# Designing a nanobody against an SRPBCC domain protein

Our target is an SRPBCC domain-containing protein from Microbacterium: MGELALHVVVAAHRDELWQDFVDMSLFAQWWWPFADTTYVADVREGGTYRFASESAGIGVHGSYLSVIDTHRLDFSWQWEDDDPVVPRPAPSTVRIAFTDADDATTSVEIVHEAASDELESLRQGWEHCLQRLVARYV

Our starting nanobody, numbered sequentially along the chain, is: EVQLVESGGGLVQAGGSLRLSCVASGITDGLNAMAWYRQPPGNERDWVATIIYFGSKYADSVKGRFTVSRDNAKNTLYLQMNSLEPEDTATYYCWDYEREIWGQGTLVTVSS

Here is the predicted structure of the unmutated complex.
Amino acid sequence: MGELALHVVVAAHRDELWQDFVDMSLFAQWWWPFADTTYVADVREGGTYRFASESAGIGVHGSYLSVIDTHRLDFSWQWEDDDPVVPRPAPSTVRIAFTDADDATTSVEIVHEAASDELESLRQGWEHCLQRLVARYV
Amino acid sequence: EVQLVESGGGLVQAGGSLRLSCVASGITDGLNAMAWYRQPPGNERDWVATIIYFGSKYADSVKGRFTVSRDNAKNTLYLQMNSLEPEDTATYYCWDYEREIWGQGTLVTVSS
């Protein structure tokens, strides 16, 4: 097991940015660009989520482990793809912390604990999604 | 406009290794969903590997021998090919799922 950590600063107040993660109509605008993606989430401790695109053959699902309004979002992570022959990766854990930064900006720290051989793929995926998030706020 | 240019092909003996590159130009948002395909002489284009957001997938014939990766700082997709076999001889193409464009291809020849 290993861990990756990513950090971005977003030009949004923490309360505003929180909604981009917990309101699925906003989350859908930045996560990834596949228009057929279904977004289902019950954003509360013990709730479940699933985001999946049939056309791209990918998805992710899990359960929320901690939800601290505007501050913290922790959840389990099970990657989905359409390759039935390869065993799926073991479930992993994501922890996201939101803190105020300089001048009406928010610092977002993401820590993803996963198998060591998955970390580079996870880093690239997070970087793509986070670039899209940051681009919403100029 | 976006262009994809492959390189790194060549002649290699069976059991050898090659690393292919696919460099994208004209993009600002990274290589999110990419694949490698190959076209053996006289045959149709076959899927080899996909790297898409958080995961990678491989054709059964290349699992354990080939590794797809990307470096978004360089807008480059890679295919590391190890333990090459004569059956891997083909022109290799990169494909961008989101932009729906192909590269021009790079020839790999594996001699016995």

Every structure and outcome here is a computed prediction, untested by experiment.

## Round 1: Phe54Tyr

So here's the deal with Phe54Tyr: it is predicted to bind far worse. In the binder's CDR2, Phe54 nestles among the target's Trp31, Trp32, Trp77, Trp79, Leu122, Gly125, Trp126 and Cys129. Tyrosine yields no reliable pose, perhaps because this greasy pocket cannot accommodate a hydroxyl on the ring.

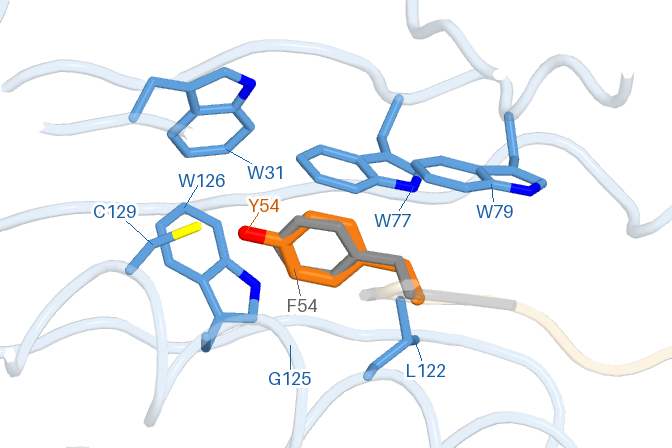
Phe54Tyr near target Trp31, Trp77, Trp79 and Trp126, with the old side chain gray, the new one orange and target residues blue. Each close-up shows one of several predicted models, with close polar atoms joined by dashes; the discussion ignores those that don't recur across predictions.

## Round 2: Leu31Pro

With Leu31Pro, predicted affinity holds about level. Either residue at this CDR1 position only grazes target His128. Neighboring binder Asn32 loses its hydrogen bond to that histidine at no apparent cost, and we keep leucine.

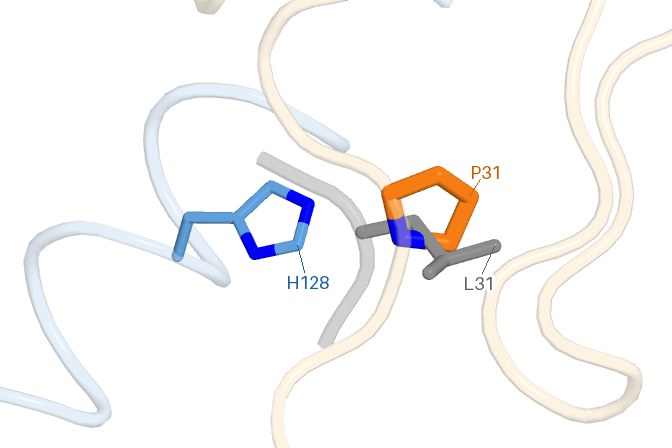
Leu31Pro beside target His128.

## Round 3: Phe54Leu

Introduced into the incumbent, our best design so far, Phe54Leu produces a loss in predicted binding. The pose is again uncertain. Leucine is hydrophobic, but its branched shape may be a poor stand-in for a flat ring among tryptophans.

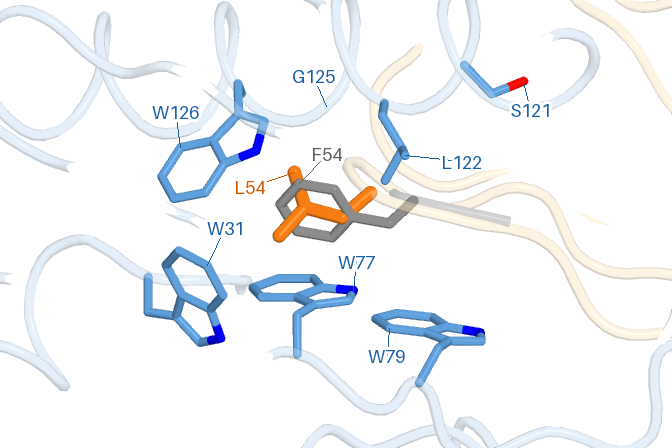
Phe54Leu near target Trp31, Trp77, Trp79 and Trp126.

## Round 4: Phe54Met

What Phe54Met does, basically, is cut predicted binding sharply. Even this flexible side chain gives no dependable pose, suggesting that greasiness alone does not satisfy the pocket. Phe54 stays.

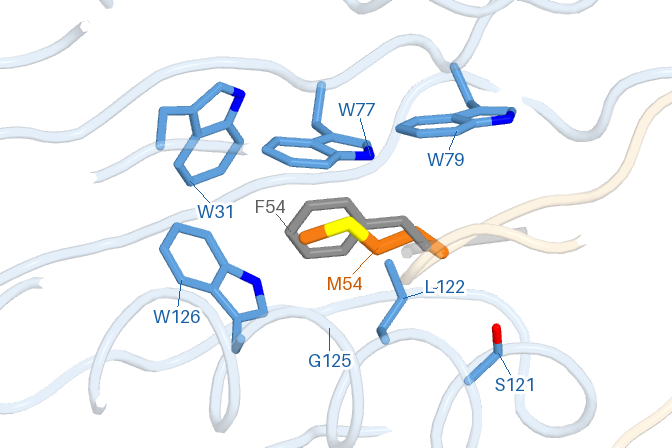
Phe54Met near target Trp79, Leu122 and Trp126.

## Round 5: Asn32Leu

The Asn32Leu variant is predicted to bind more tightly than the incumbent. In CDR1, asparagine hydrogen-bonded to target His128. Leucine gives up that bond but still touches the histidine, and it reaches Pro33 and Phe34 on a target loop. Covering those nonpolar residues probably outweighs the polar contacts lost, including binder Lys57's salt bridge to target Asp82. We carry Leu32 forward.

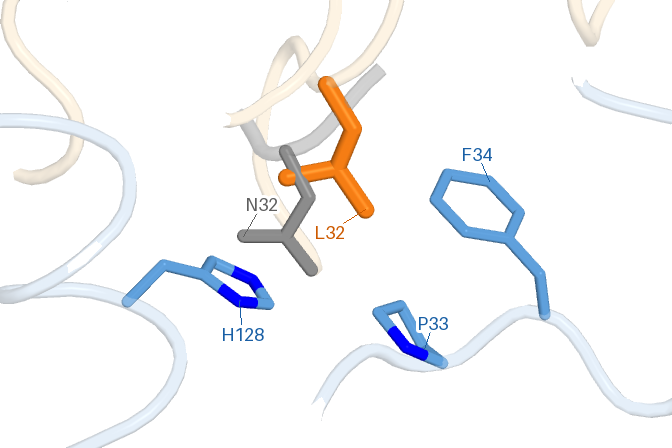
Asn32Leu with target Pro33, Phe34 and His128.

## Round 6: Ser56Thr

Here's the story with Ser56Thr: it is expected to bind worse. In CDR2, serine hydrogen-bonds to Ser121 on the target's helix, whereas threonine merely brushes target Asp81. Binder Ile51 also loses contact with Ser121, so the extra methyl may unsettle the loop in this pose. We keep serine.

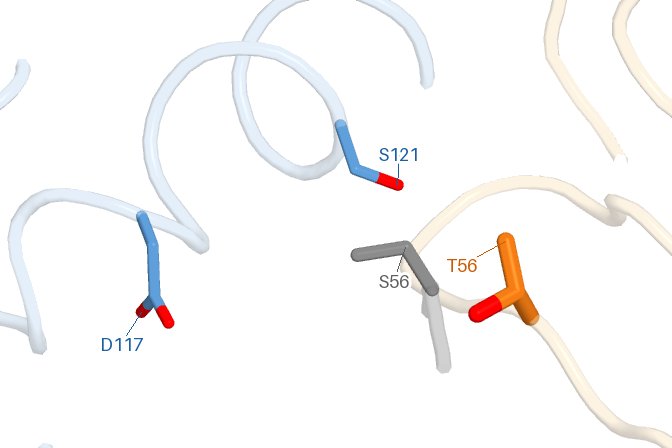
Ser56Thr near target Asp117 and Ser121.

## Round 7: Ile51Leu

As a result of Ile51Leu, predicted affinity increases. Both isomers rest against target Ser121 from CDR2, so the contacts don't explain the gain. Leu51 joins the incumbent.

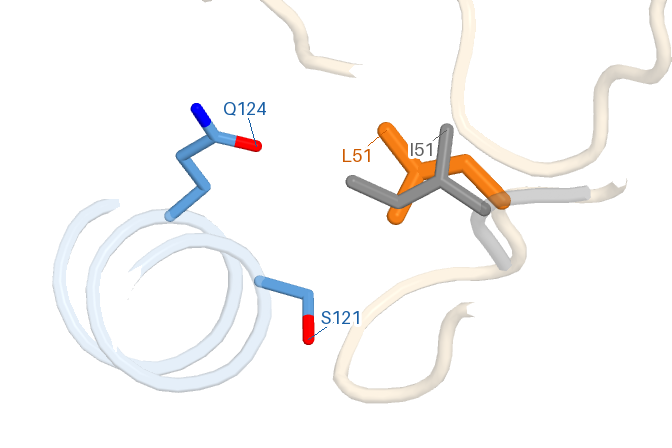
Ile51Leu near target Ser121 and Gln124.

## Round 8: Ser56Thr + Lys57Gly + Tyr97Trp

Introduced together, Ser56Thr + Lys57Gly + Tyr97Trp produce a gain in predicted binding. The pose shifts. Binder Thr56 now makes a backbone hydrogen bond to target Trp79 and another hydrogen bond to Asp81. Removing the binder's lysine sacrifices salt bridges to target Asp81 and Asp83.

In CDR3, where tyrosine made no lasting contact, the larger Trp97 lies against target Phe34, Ser55 and Ala56. Binder Trp47 and Thr50 also engage Ala56. We can't credit any single substitution, and all three go forward.

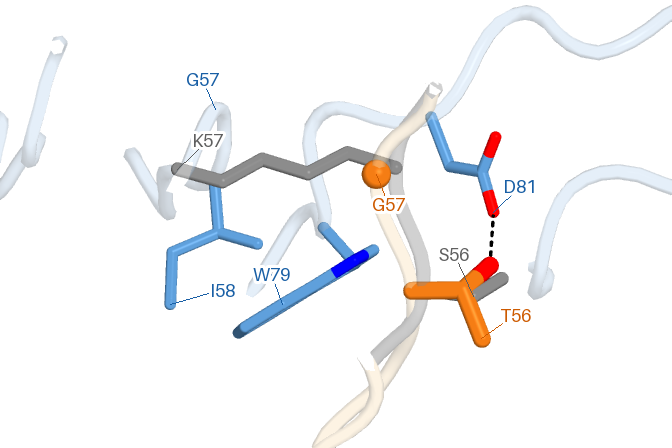
Lys57Gly and Ser56Thr near target Gly57, Ile58, Trp79 and Asp81, with the old binder laid onto the new pose.

## Round 9: Leu32Asn + Gly57Arg + Trp97Tyr

What Leu32Asn + Gly57Arg + Trp97Tyr does is greatly reduce predicted binding. The pose moves again. Binder Asn32 regains its hydrogen bond to target His128, and Arg57 lies against target Asp81 and Asp83. But Tyr97 retains only target Phe34, and binder Trp47 and Thr50 let go of Ala56. Losing that patch may be the cost, though we can't separate the three effects. The incumbent stands.

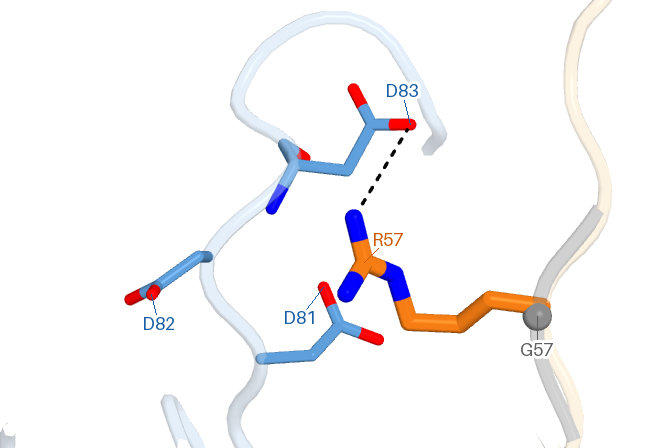
Gly57Arg near target Asp81, Asp82 and Asp83, with the old binder laid onto the new pose.

## Round 10: Leu32Phe

The Leu32Phe variant is predicted to bind far more tightly than the incumbent. By now the binder's leucine touches only target His128. Phenylalanine spans Trp32 and Pro33 on the target's loop and His128 and Cys129 on its helix. A broad ring plausibly fills the space between them better, and we adopt it.

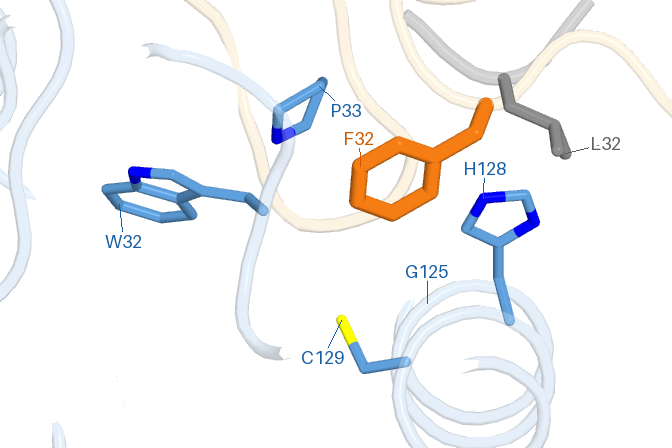
Leu32Phe among target Trp32, Pro33, His128 and Cys129.

## Round 11: Thr56Val + Gly57Glu + Tyr58Gly

So, Thr56Val + Gly57Glu + Tyr58Gly: this one is predicted to bind far worse. Valine keeps the backbone bond to target Trp79 but has no hydroxyl for Asp81. Glutamate brings negative charge close to target Asp81 and Asp82, and glycine removes the ring that rested on Asp83. Repulsion from this acidic loop is a likely contributor, although untested alone. We keep none of them.

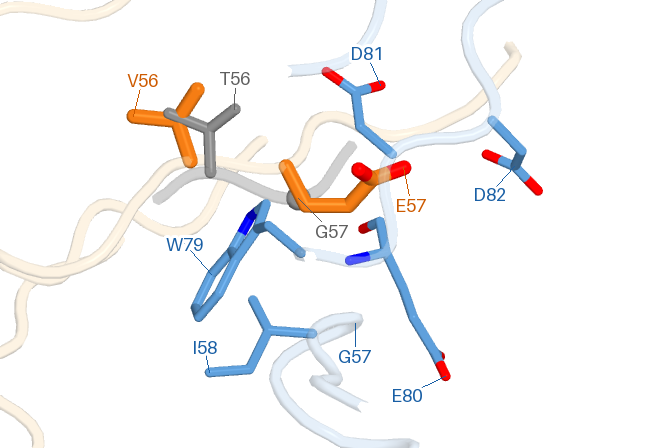
Gly57Glu and Thr56Val near target Trp79, Asp81 and Asp82.

## Round 12: Thr50Ser + Phe54Trp + Gly57Ser

With Thr50Ser + Phe54Trp + Gly57Ser, predicted affinity drops steeply. No trustworthy pose emerges. In the incumbent, Thr50 bonds to the backbone of target Ala56 and touches Ile58, while Phe54 occupies the pocket. Tryptophan may be too bulky there, but either serine could share the blame. All three are dropped.

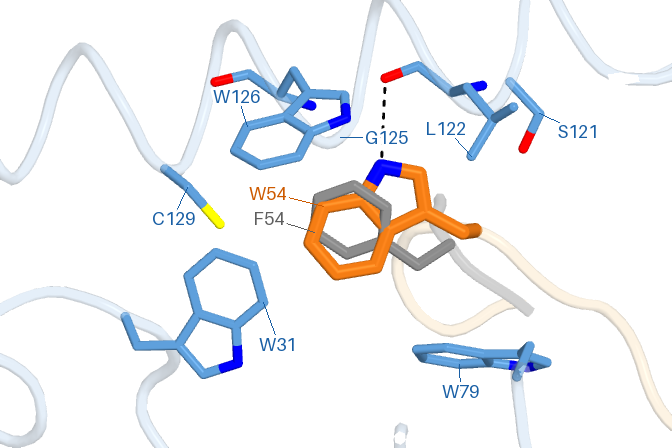
Phe54Trp near target Trp31, Trp79 and Trp126.

## Round 13: Phe54Ser

Introduced into the incumbent, Phe54Ser produces essentially no net change in predicted binding. Serine gives up the ring's packing, but hydrogen-bonds to target Trp79 and Glu118 and touches Leu122. Those bonds may compensate, or binder Phe32 and Trp97, absent in the early rounds, may now hold the complex together. So an aromatic isn't indispensable here, though Phe54 stays.

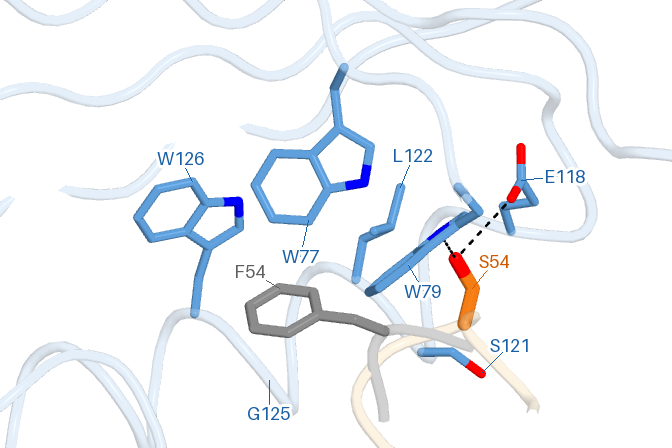
Phe54Ser near target Trp79, Glu118 and Leu122.

## Round 14: Thr56Ser

What Thr56Ser does, basically, is leave predicted binding about where it was. The backbone bond to target Trp79 survives, while the bond to Asp81 and binder Tyr58's contact with Asp83 disappear. Serine was favored in round 6, so the preference seems to depend on the pose. We retain threonine.

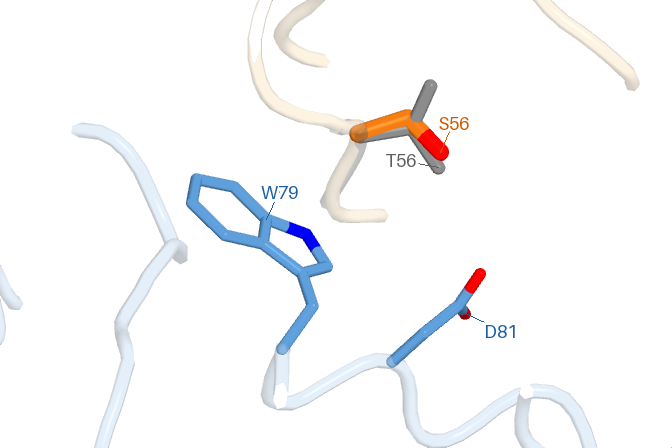
Thr56Ser beside target Trp79 and Asp81.

## Round 15: Phe32Ser + Tyr53Ser + Trp97His

The Phe32Ser + Tyr53Ser + Trp97His variant is predicted to bind far less tightly than the incumbent. Binder Ser32 keeps only target His128, and Ser53 keeps Gln124 but loses Gly125. His97 touches target Pro33 and Phe34 and bonds to the proline's backbone, but leaves Ser55 and Ala56. Shrinking three aromatics together probably strips away too much packing, and the incumbent remains.

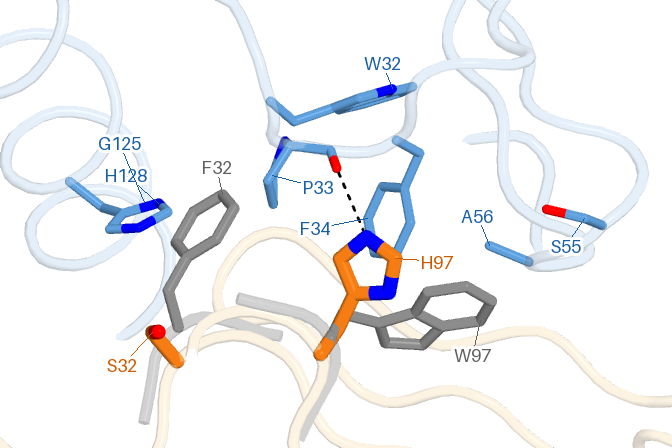
Trp97His and Phe32Ser near target Pro33, Phe34, Ala56 and His128.

## What this target wants

The best design comes from round 10 and carries Asn32Phe + Ile51Leu + Ser56Thr + Lys57Gly + Tyr97Trp. It has a confidently modelled interface and is predicted to bind far better than our starting point.

Its sequence is: EVQLVESGGGLVQAGGSLRLSCVASGITDGLFAMAWYRQPPGNERDWVATLIYFGTGYADSVKGRFTVSRDNAKNTLYLQMNSLEPEDTATYYCWDWEREIWGQGTLVTVSS

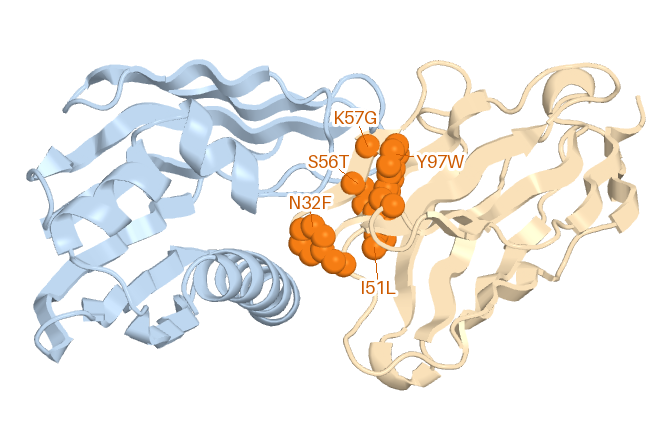
The final complex, with the target pale blue, the binder pale orange and side chains that differ from the start as orange spheres.

The predictions favor broad, nonpolar packing. Our clearest evidence is at binder position 32, where leucine improves on asparagine, and phenylalanine, bridging the target's loop and helix, improves much further. They also favor Phe54 in the tryptophan pocket, with serine a comparable option in the later design. Trp97 against target Phe34, Ser55 and Ala56 and glycine at binder 57 belong to the favored combination, though neither is tested alone.

In support, the binder's Thr50 bonds to target Ala56, Ile52 packs among nonpolar residues, and Glu98 pairs with target Arg132. Leucine is preferred at binder 51, and either threonine or serine serves at 56.

The predictions argue against tyrosine, leucine or methionine at binder 54. More tentatively, they discourage tryptophan there, negative charge facing target Asp81 and Asp82, and trading the binder's interface aromatics for smaller polar residues all at once.